# Designing a minibinder against a Planctomycetia thioredoxin

How can a small protein grip a surface made largely of loops, where exposed backbone needs hydrogen-bond partners and nonpolar side chains need cover? That is the problem posed by this site on a thioredoxin from Planctomycetia. All structures here are predictions, and the changes in binding come from a computational model that assesses those interfaces, not from experiments.

Target sequence: MTRGPGTCPASLPRSASVESVPLSSSPANTQPTEADSGPALVYADDSNFDEVVLQAKGPVLVDFYADWCGPCQQLAPVLERVSQDLTEGRIVKVNVDQNPQLAARYNIQALPTLLVFVDGQVVQKAMGMQSEQEIRSLLQ

Starting binder, 79 residues: DDLEYILKILKNNESGKIKHNDKEIDFKAIIADETDDGIIFFIIIEVDGKIKSFAVKVKSKDEEEIAKVILDAIFEVVD

Folding the sequences together gives this model.
Amino acid sequence: MTRGPGTCPASLPRSASVESVPLSSSPANTQPTEADSGPALVYADDSNFDEVVLQAKGPVLVDFYADWCGPCQQLAPVLERVSQDLTEGRIVKVNVDQNPQLAARYNIQALPTLLVFVDGQVVQKAMGMQSEQEIRSLLQ
Amino acid sequence: DDLEYILKILKNNESGKIKHNDKEIDFKAIIADETDDGIIFFIIIEVDGKIKSFAVKVKSKDEEEIAKVILDAIFEVVD
Repeated sequence: MTRGPGTCPASLPRSASVESVPLSSSPANTQPTEADSGPALVYADDSNFDEVVLQAKGPVLVDFYADWCGPCQQLAPVLERVSQDLTEGRIVKVNVDQNPQLAARYNIQALPTLLVFVDGQVVQKAMGMQSEQEIRSLLQ
Repeated sequence: DDLEYILKILKNNESGKIKHNDKEIDFKAIIADETDDGIIFFIIIEVDGKIKSFAVKVKSKDEEEIAKVILDAIFEVVD
């Protein structure tokens, strides 16, 4: 009651607006890998960045990307793979074209840029394409 | 100095090397793609034997401003 629960159209899950699901556990409702821990990979924007990154428990790796960025497209499947076996923390993706204020706040000049947040503070930064091993090292 | 060198690489499509903090940065590729609201540069460099690839979007058509943005980005990637 806390946070305007009825105020937002977010009563529809964001990915649930896709086709939904077939038979038994519809994809709209089956994307939750586990609601208790929250999704291991999420998208952030100006409206939820504080909640999903700054107030998160555990380390958060934030990938600043853009659709026009070739190295970002190469990085995406690597981040998906790492996110599938995270035991702690999460990966957050931020599109800099849709979120120019966040990109400016963190002075994002080259893409991709990975920032690691712990307790709301940037503790690591890596720029450009990264290997899976490099990404896992940033989260340690 | 480094800005003038980057301008020469951009204008003449030359390969080249610059130095930053005792590191030698070797330009392997720089490809420009114009868009509605800027120029996208895909950049591949080699530093200390490692290849780094990244992209930068510059919303200016002024050659000196473009070169400065690219140089600043390269130095951040290397550092």

In the starting model, the binder's fourth strand makes backbone hydrogen bonds from Ser53 to target Met129 and from Ala55 to target Leu111. Binder Ile40, Ala55 and Lys57 rest against target Trp68, while Phe54 and Val56 meet target Ala110. On the binder's second helix, Glu76 and Val77 cover target Met127, and Glu76 forms a salt bridge with target Lys125.

Each candidate carries substitutions in the binder and is compared with the baseline, the best design up to that point.

1. What does Phe42Tyr/Ala55Tyr/Glu76Pro do? It is predicted to weaken binding greatly, and no reliable pose emerges. Tyrosine may crowd the spot where Ala55 meets target Trp68 and Cys69, while proline removes the salt bridge and could distort the second helix.

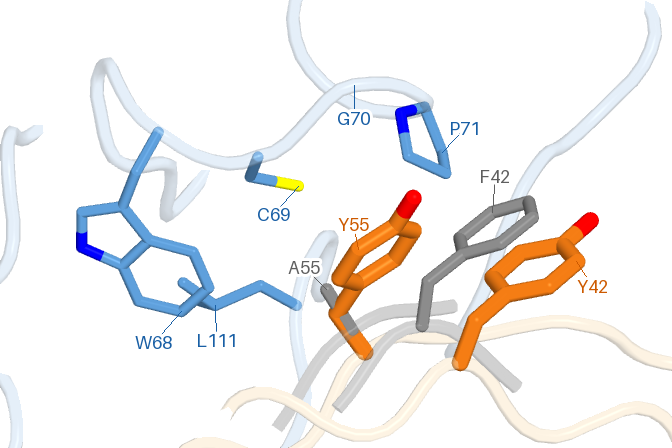
Ala55Tyr and Phe42Tyr near target Trp68, Cys69 and Pro71, with old side chains gray, new ones orange and target residues blue. Throughout, dashed lines are the polar contacts of just the one model drawn; a bond that most other predictions lack is treated as absent in the text.

2. How does Ile39Val/Ile40Asn/Ala55Gly fare? Predicted binding falls sharply, with no dependable placement. Position 39 has no steady target contact, but both other substitutions remove nonpolar surface beside target Trp68. Glycine might also loosen the strand that pairs with target Leu111.

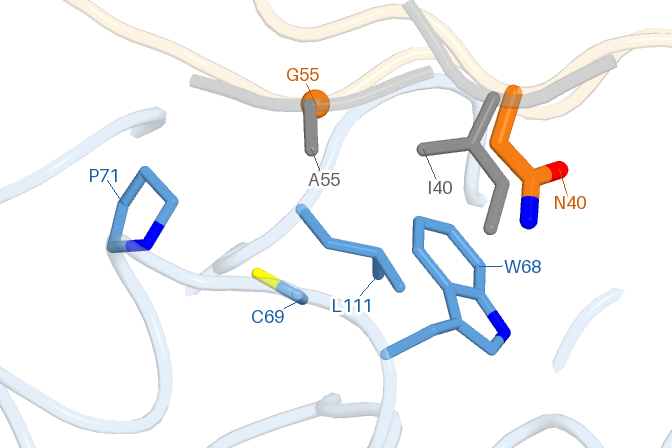
Ala55Gly and Ile40Asn, overlaid near target Trp68 and Leu111.

3. What follows from Ser53His/Lys57Val/Val77Pro? The model predicts much weaker binding and cannot settle on a pose. Proline, which lacks a backbone NH, may disrupt the helix where Val77 covers target Met127, though its effect is not isolated.

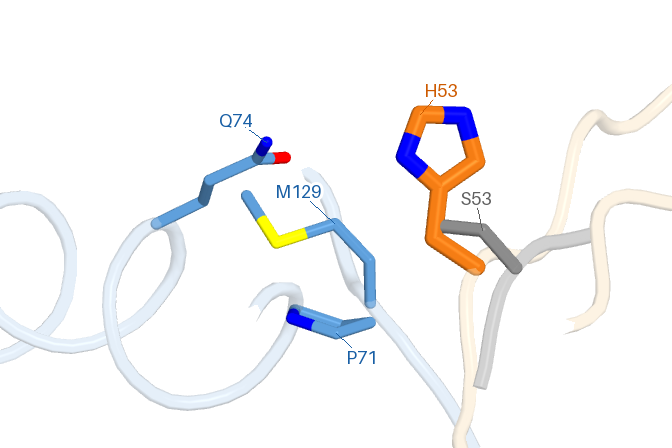
Ser53His near target Pro71, Gln74 and Met129.

4. And Ala55Lys/Lys57Arg/Glu76Tyr? A large loss of binding is predicted, without a trustworthy complex. Arginine preserves the charge at 57, but lysine at 55 brings a long, charged chain to a methyl group's place against target Trp68 and Cys69, a plausible liability.

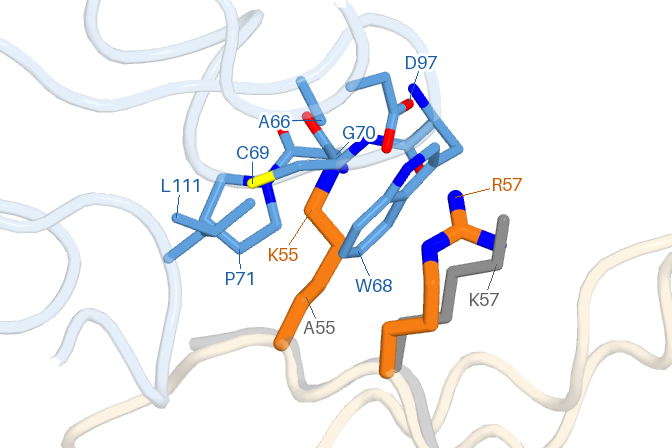
Ala55Lys and Lys57Arg, overlaid near target Trp68, Cys69 and Asp97.

5. How does Ile40Gln/Phe42His/Glu76Pro compare? It is predicted to weaken binding severely, leaving the pose uncertain. The third strand becomes more polar opposite target Trp68 and Pro71, and proline again enters the helix, so the cause is ambiguous.

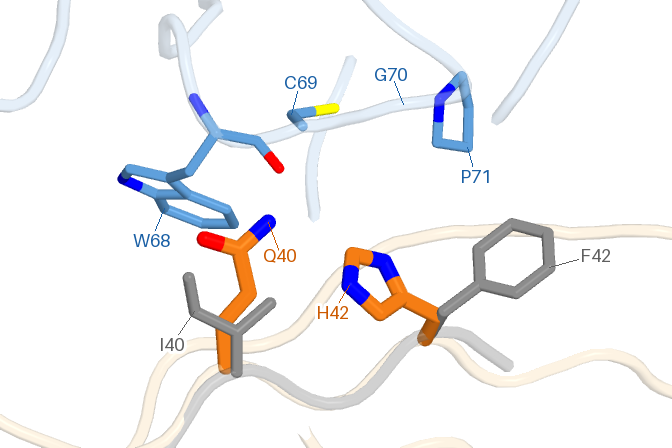
Phe42His and Ile40Gln, overlaid near target Trp68 and Pro71.

6. What comes of Val56Trp/Lys57Phe/Val77Trp? Modelled binding drops steeply, and no convincing arrangement appears. Large rings replace side chains that lie against target Ala110, Trp68 and Met127, perhaps adding more bulk than the interface can hold.

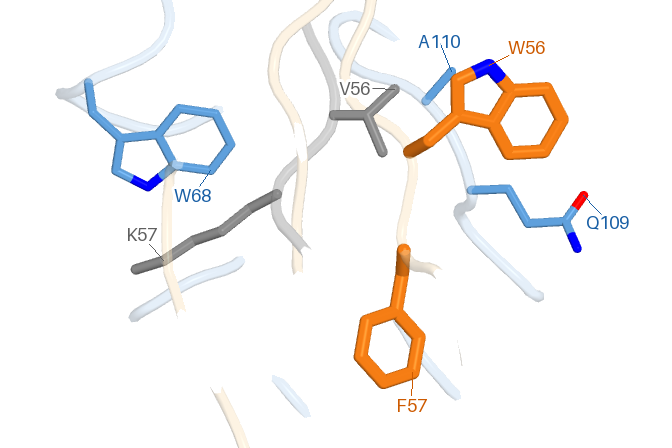
Val56Trp and Lys57Phe near target Trp68, Gln109 and Ala110.

7. What about Phe42Trp/Val56Tyr/Lys57Val? It is predicted to weaken binding. Where Phe42 only grazes target Pro71, tryptophan covers Gly70, Pro71 and Gln74. Binder Tyr56 adds target Gln109, Val57 keeps Trp68, and Ala55 gains Pro71. However, Glu76 loses its salt bridge to target Lys125, which may offset the added packing.

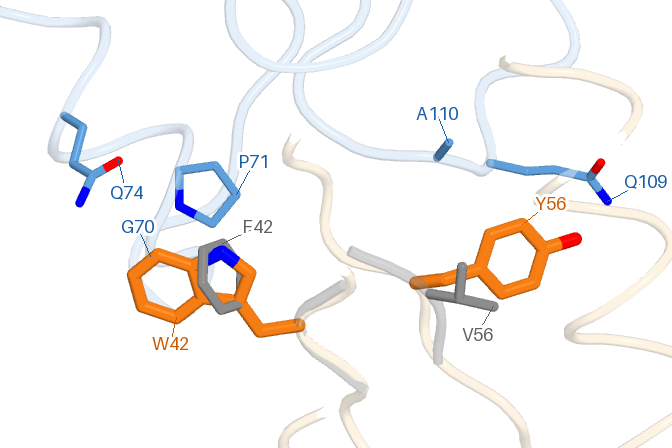
Phe42Trp and Val56Tyr near target Pro71, Gln74, Gln109 and Ala110.

8. Where does Ala55Val/Lys57Arg/Glu76Asn land? Predicted binding is weaker. Binder Val55 keeps its backbone bond and adds target Pro71, and Arg57 gains a salt bridge to target Asp97. Asn76 trades the Lys125 bridge for a hydrogen bond to target Gln109. These contacts do not readily explain the decline, although valine may fit too tightly.

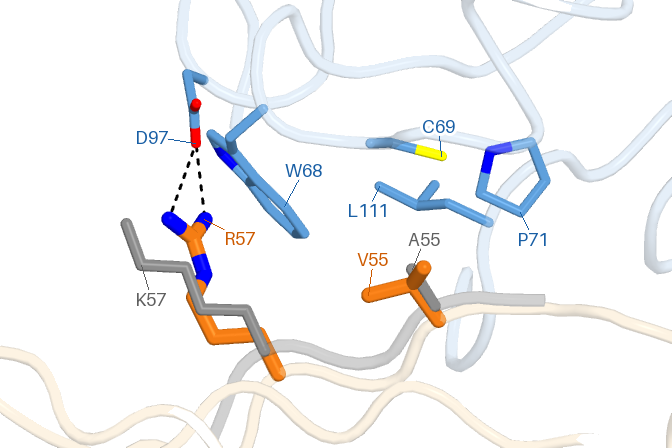
Ala55Val and Lys57Arg near target Trp68, Pro71 and Asp97.

9. What happens with Ala55Phe/Asp72Lys/Val77Leu? Far weaker binding is expected, and the model finds no reliable pose. Binder Asp72 scarcely reaches target Gln109, and leucine keeps 77 nonpolar, so suspicion falls on a ring crowding position 55 beside target Trp68 and Cys69.

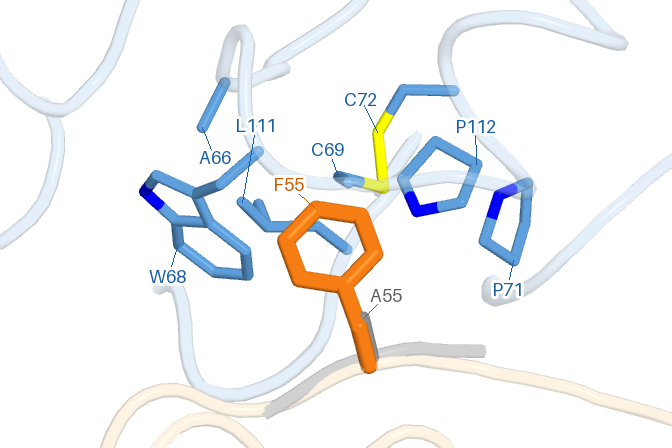
Ala55Phe, overlaid near target Trp68, Cys69 and Leu111.

10. What is the effect of Ile40Val/Asp72Glu/Glu76Arg? Predicted binding is essentially unchanged. Binder Val40 still meets target Trp68, and Glu72 remains peripheral. Arg76 keeps target Met127 and hydrogen-bonds to Gln109, but puts a positive charge near Lys125. Gains and losses may cancel, and the original salt bridge appears dispensable.

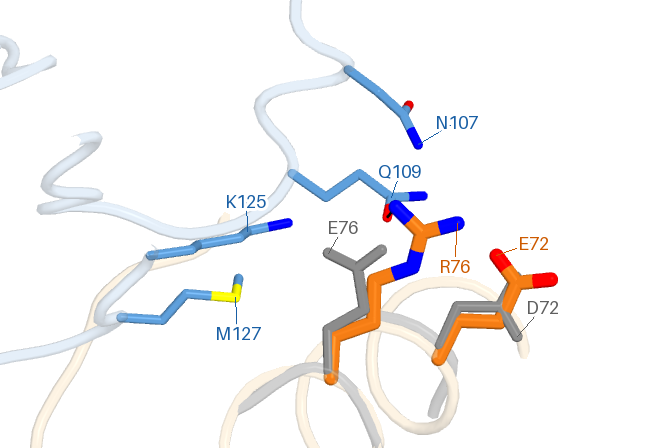
Glu76Arg and Asp72Glu near target Gln109, Lys125 and Met127.

11. How does Ser53Tyr/Ala55Trp/Glu76Phe perform? It is predicted to weaken binding drastically, with no credible pose. Both strand positions that bond to the target backbone receive rings, and the Lys125 partner disappears. Crowding at 55 would fit the earlier results.

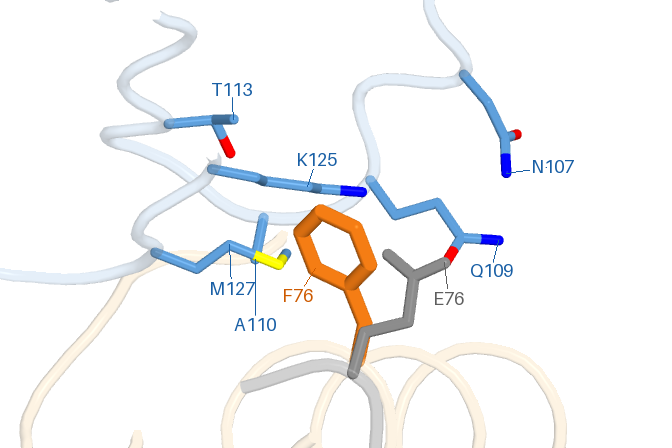
Glu76Phe, overlaid near target Gln109, Lys125 and Met127.

12. What does Ala55Ile/Lys57Gly/Glu76Lys bring? Computed binding is much weaker, and the placement is unresolved. Isoleucine enlarges 55, glycine removes a side chain resting on target Trp68, and lysine reverses the charge facing target Lys125. Since Arg76 was tolerated, charge reversal alone seems an unlikely explanation.

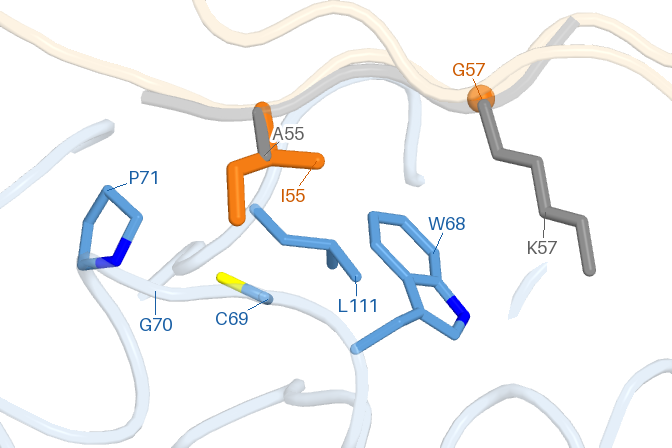
Ala55Ile and Lys57Gly, overlaid near target Trp68 and Cys69.

13. And Phe54Met/Val56Asp/Lys57Trp? The prediction is a major loss of binding, with no settled complex. Both nonpolar neighbours of target Ala110 change, one to a carboxylate that could be costly to bury, while a large ring arrives beside target Trp68.

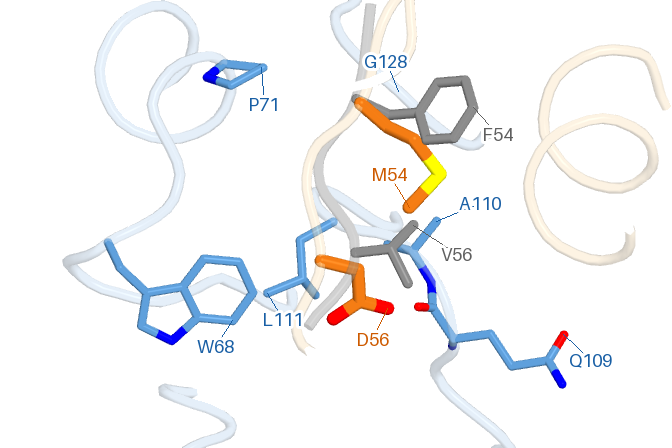
Phe54Met and Val56Asp, overlaid near target Gln109, Ala110 and Leu111.

14. What results from Ser53Trp/Asp72Asn/Glu76Ala? It is predicted to strengthen binding. Binder Trp53 keeps serine's backbone bond to target Met129 and now lies across Gly70, Pro71, Gln74 and Met129. Asn72 still only brushes target Gln109, while Ala76 retains Met127 without the salt bridge. The broad indole probably helps by covering this patch, though it is not tested alone. All three substitutions enter the baseline.

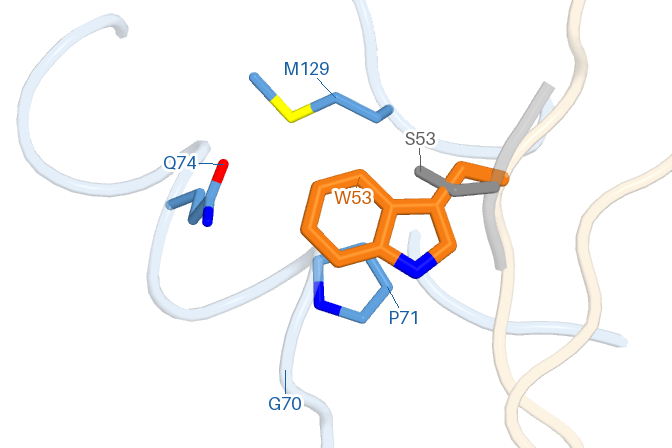
Ser53Trp near target Gly70, Pro71, Gln74 and Met129.

15. How does Trp53Ile/Phe54Thr/Val77Met compare? Predicted binding weakens greatly. Binder Ile53 keeps the backbone bond, but its packing shrinks to target Pro71. Thr54 stays on target Ala110 and adds a hydrogen bond to the Leu111 backbone, while Met77 still covers Met127. Losing the aromatic surfaces probably outweighs the new bond.

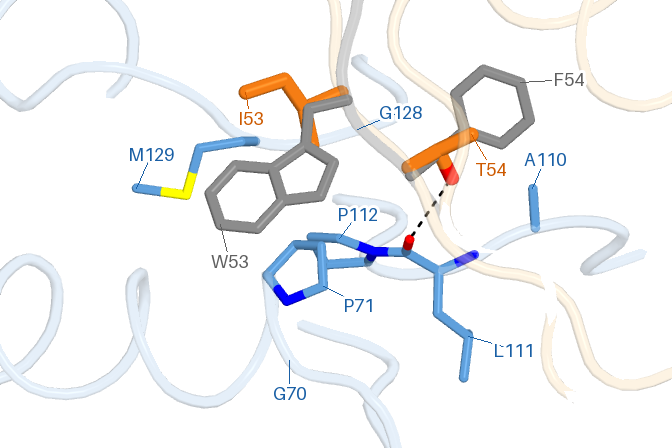
Trp53Ile and Phe54Thr near target Pro71, Ala110, Leu111 and Met129.

16. What does Ile40Leu/Phe54Leu/Lys57His do? The model predicts weaker binding. Binder Leu40 and His57 both keep target Trp68, and Ala73 gains Gln109. Leu54, however, only skims target Ala110 and its surroundings, suggesting that phenylalanine fills this space better.

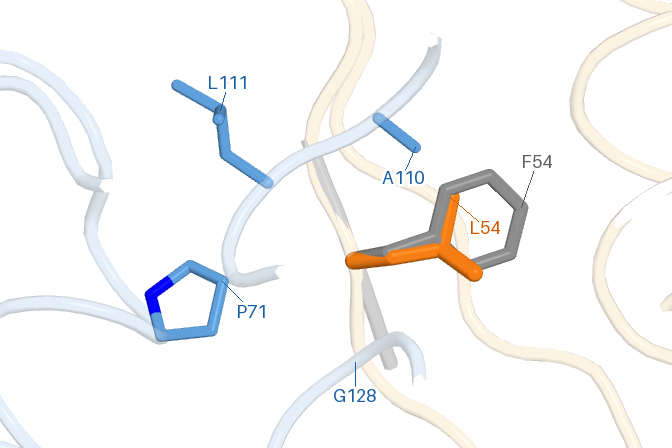
Phe54Leu near target Pro71, Ala110, Leu111 and Gly128.

17. What follows from Ile40Asn/Phe42Glu/Lys57Arg? Binding is predicted to strengthen. Replacing a loosely touching ring, binder Glu42 meets target Pro71 and hydrogen-bonds to the Gly70 backbone, where an exposed NH at a helix start suits a carboxylate. Arg57 adds the salt bridge to target Asp97, and both it and Asn40 stay against Trp68. Binder Val56 loses its packing with target Ala110. The polar pairings plausibly drive the gain, and all three substitutions join the baseline.

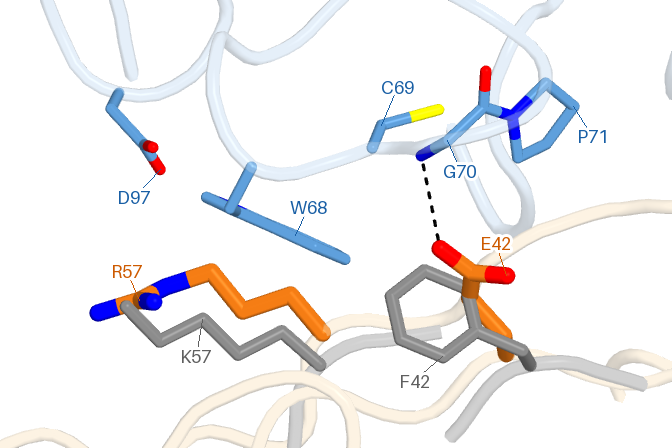
Phe42Glu and Lys57Arg near target Trp68, Gly70, Pro71 and Asp97.

18. What about Ala32Val/Glu42Lys/Val56Lys? It is predicted to weaken binding sharply. Binder Lys42 has no steady target contact, forfeiting the Gly70 bond, and Val32 loses a faint touch on target Trp68. Lys56 gains packing and a hydrogen bond with target Gln109, apparently too little to compensate.

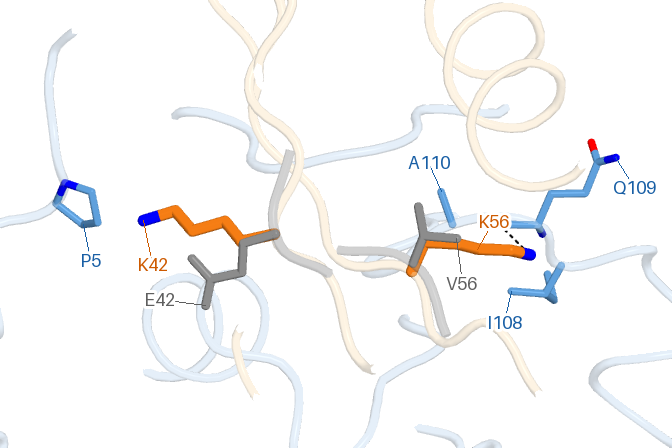
Val56Lys and Glu42Lys, with target Ile108, Gln109 and Ala110.

19. How does Asn40Tyr/Glu42Tyr/Asn72Ser fare? Expected binding declines. Both tyrosines rest on target Trp68, and Tyr42 bonds to its backbone instead of Gly70's. Binder Ser72 hydrogen-bonds to target Gln109, Ala55 gains Pro71, and Val56 regains Ala110. That these additions fall short suggests that glutamate's pairing with target Gly70 is especially useful.

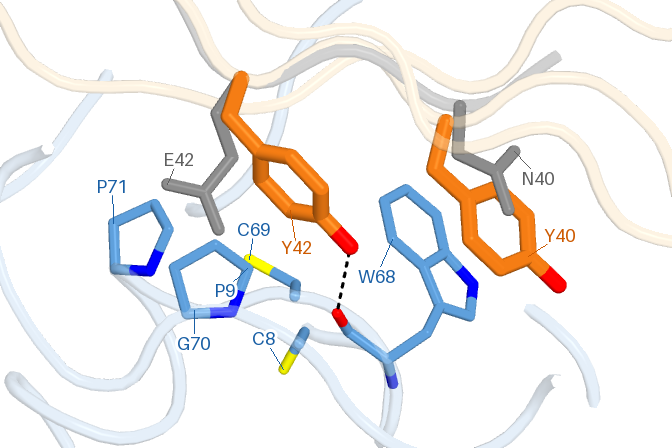
Glu42Tyr and Asn40Tyr near target Trp68, Gly70 and Pro71.

The best design overall is candidate 17, carrying Ile40Asn/Phe42Glu/Ser53Trp/Lys57Arg/Asp72Asn/Glu76Ala. Its interface is modelled with confidence, and it is predicted to bind far more strongly than the starting design.

Final sequence: DDLEYILKILKNNESGKIKHNDKEIDFKAIIADETDDGINFEIIIEVDGKIKWFAVRVKSKDEEEIAKVILNAIFAVVD

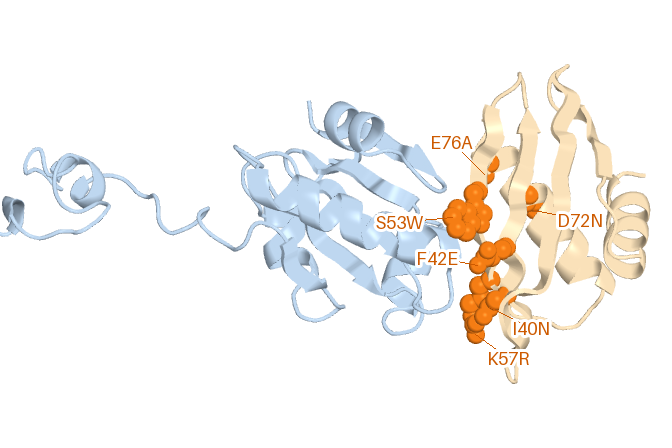
The final complex, with the target pale blue, the binder pale orange and side chains that differ from the start as orange spheres.

What does this target want? The predictions favor a binder strand that pairs with the backbone of target Leu111 and Met129. Along it, they favor tryptophan at 53 over target Pro71 and Met129, phenylalanine at 54 against Ala110, alanine at 55 beside Trp68 and Cys69, and arginine at 57 reaching Asp97. Nearby, they favor glutamate at binder 42 for the target Gly70 backbone, with Ala76 and Val77 covering target Met127. Binder positions 40 and 72 appear more permissive, and the salt bridge to target Lys125 is optional.

The predictions argue against replacing Ala55, putting proline in the second helix, shrinking the rings at 53 and 54, or reversing the charge at 42. Because substitutions always come in groups, these preferences remain inferences, and extra contacts alone do not ensure stronger predicted binding.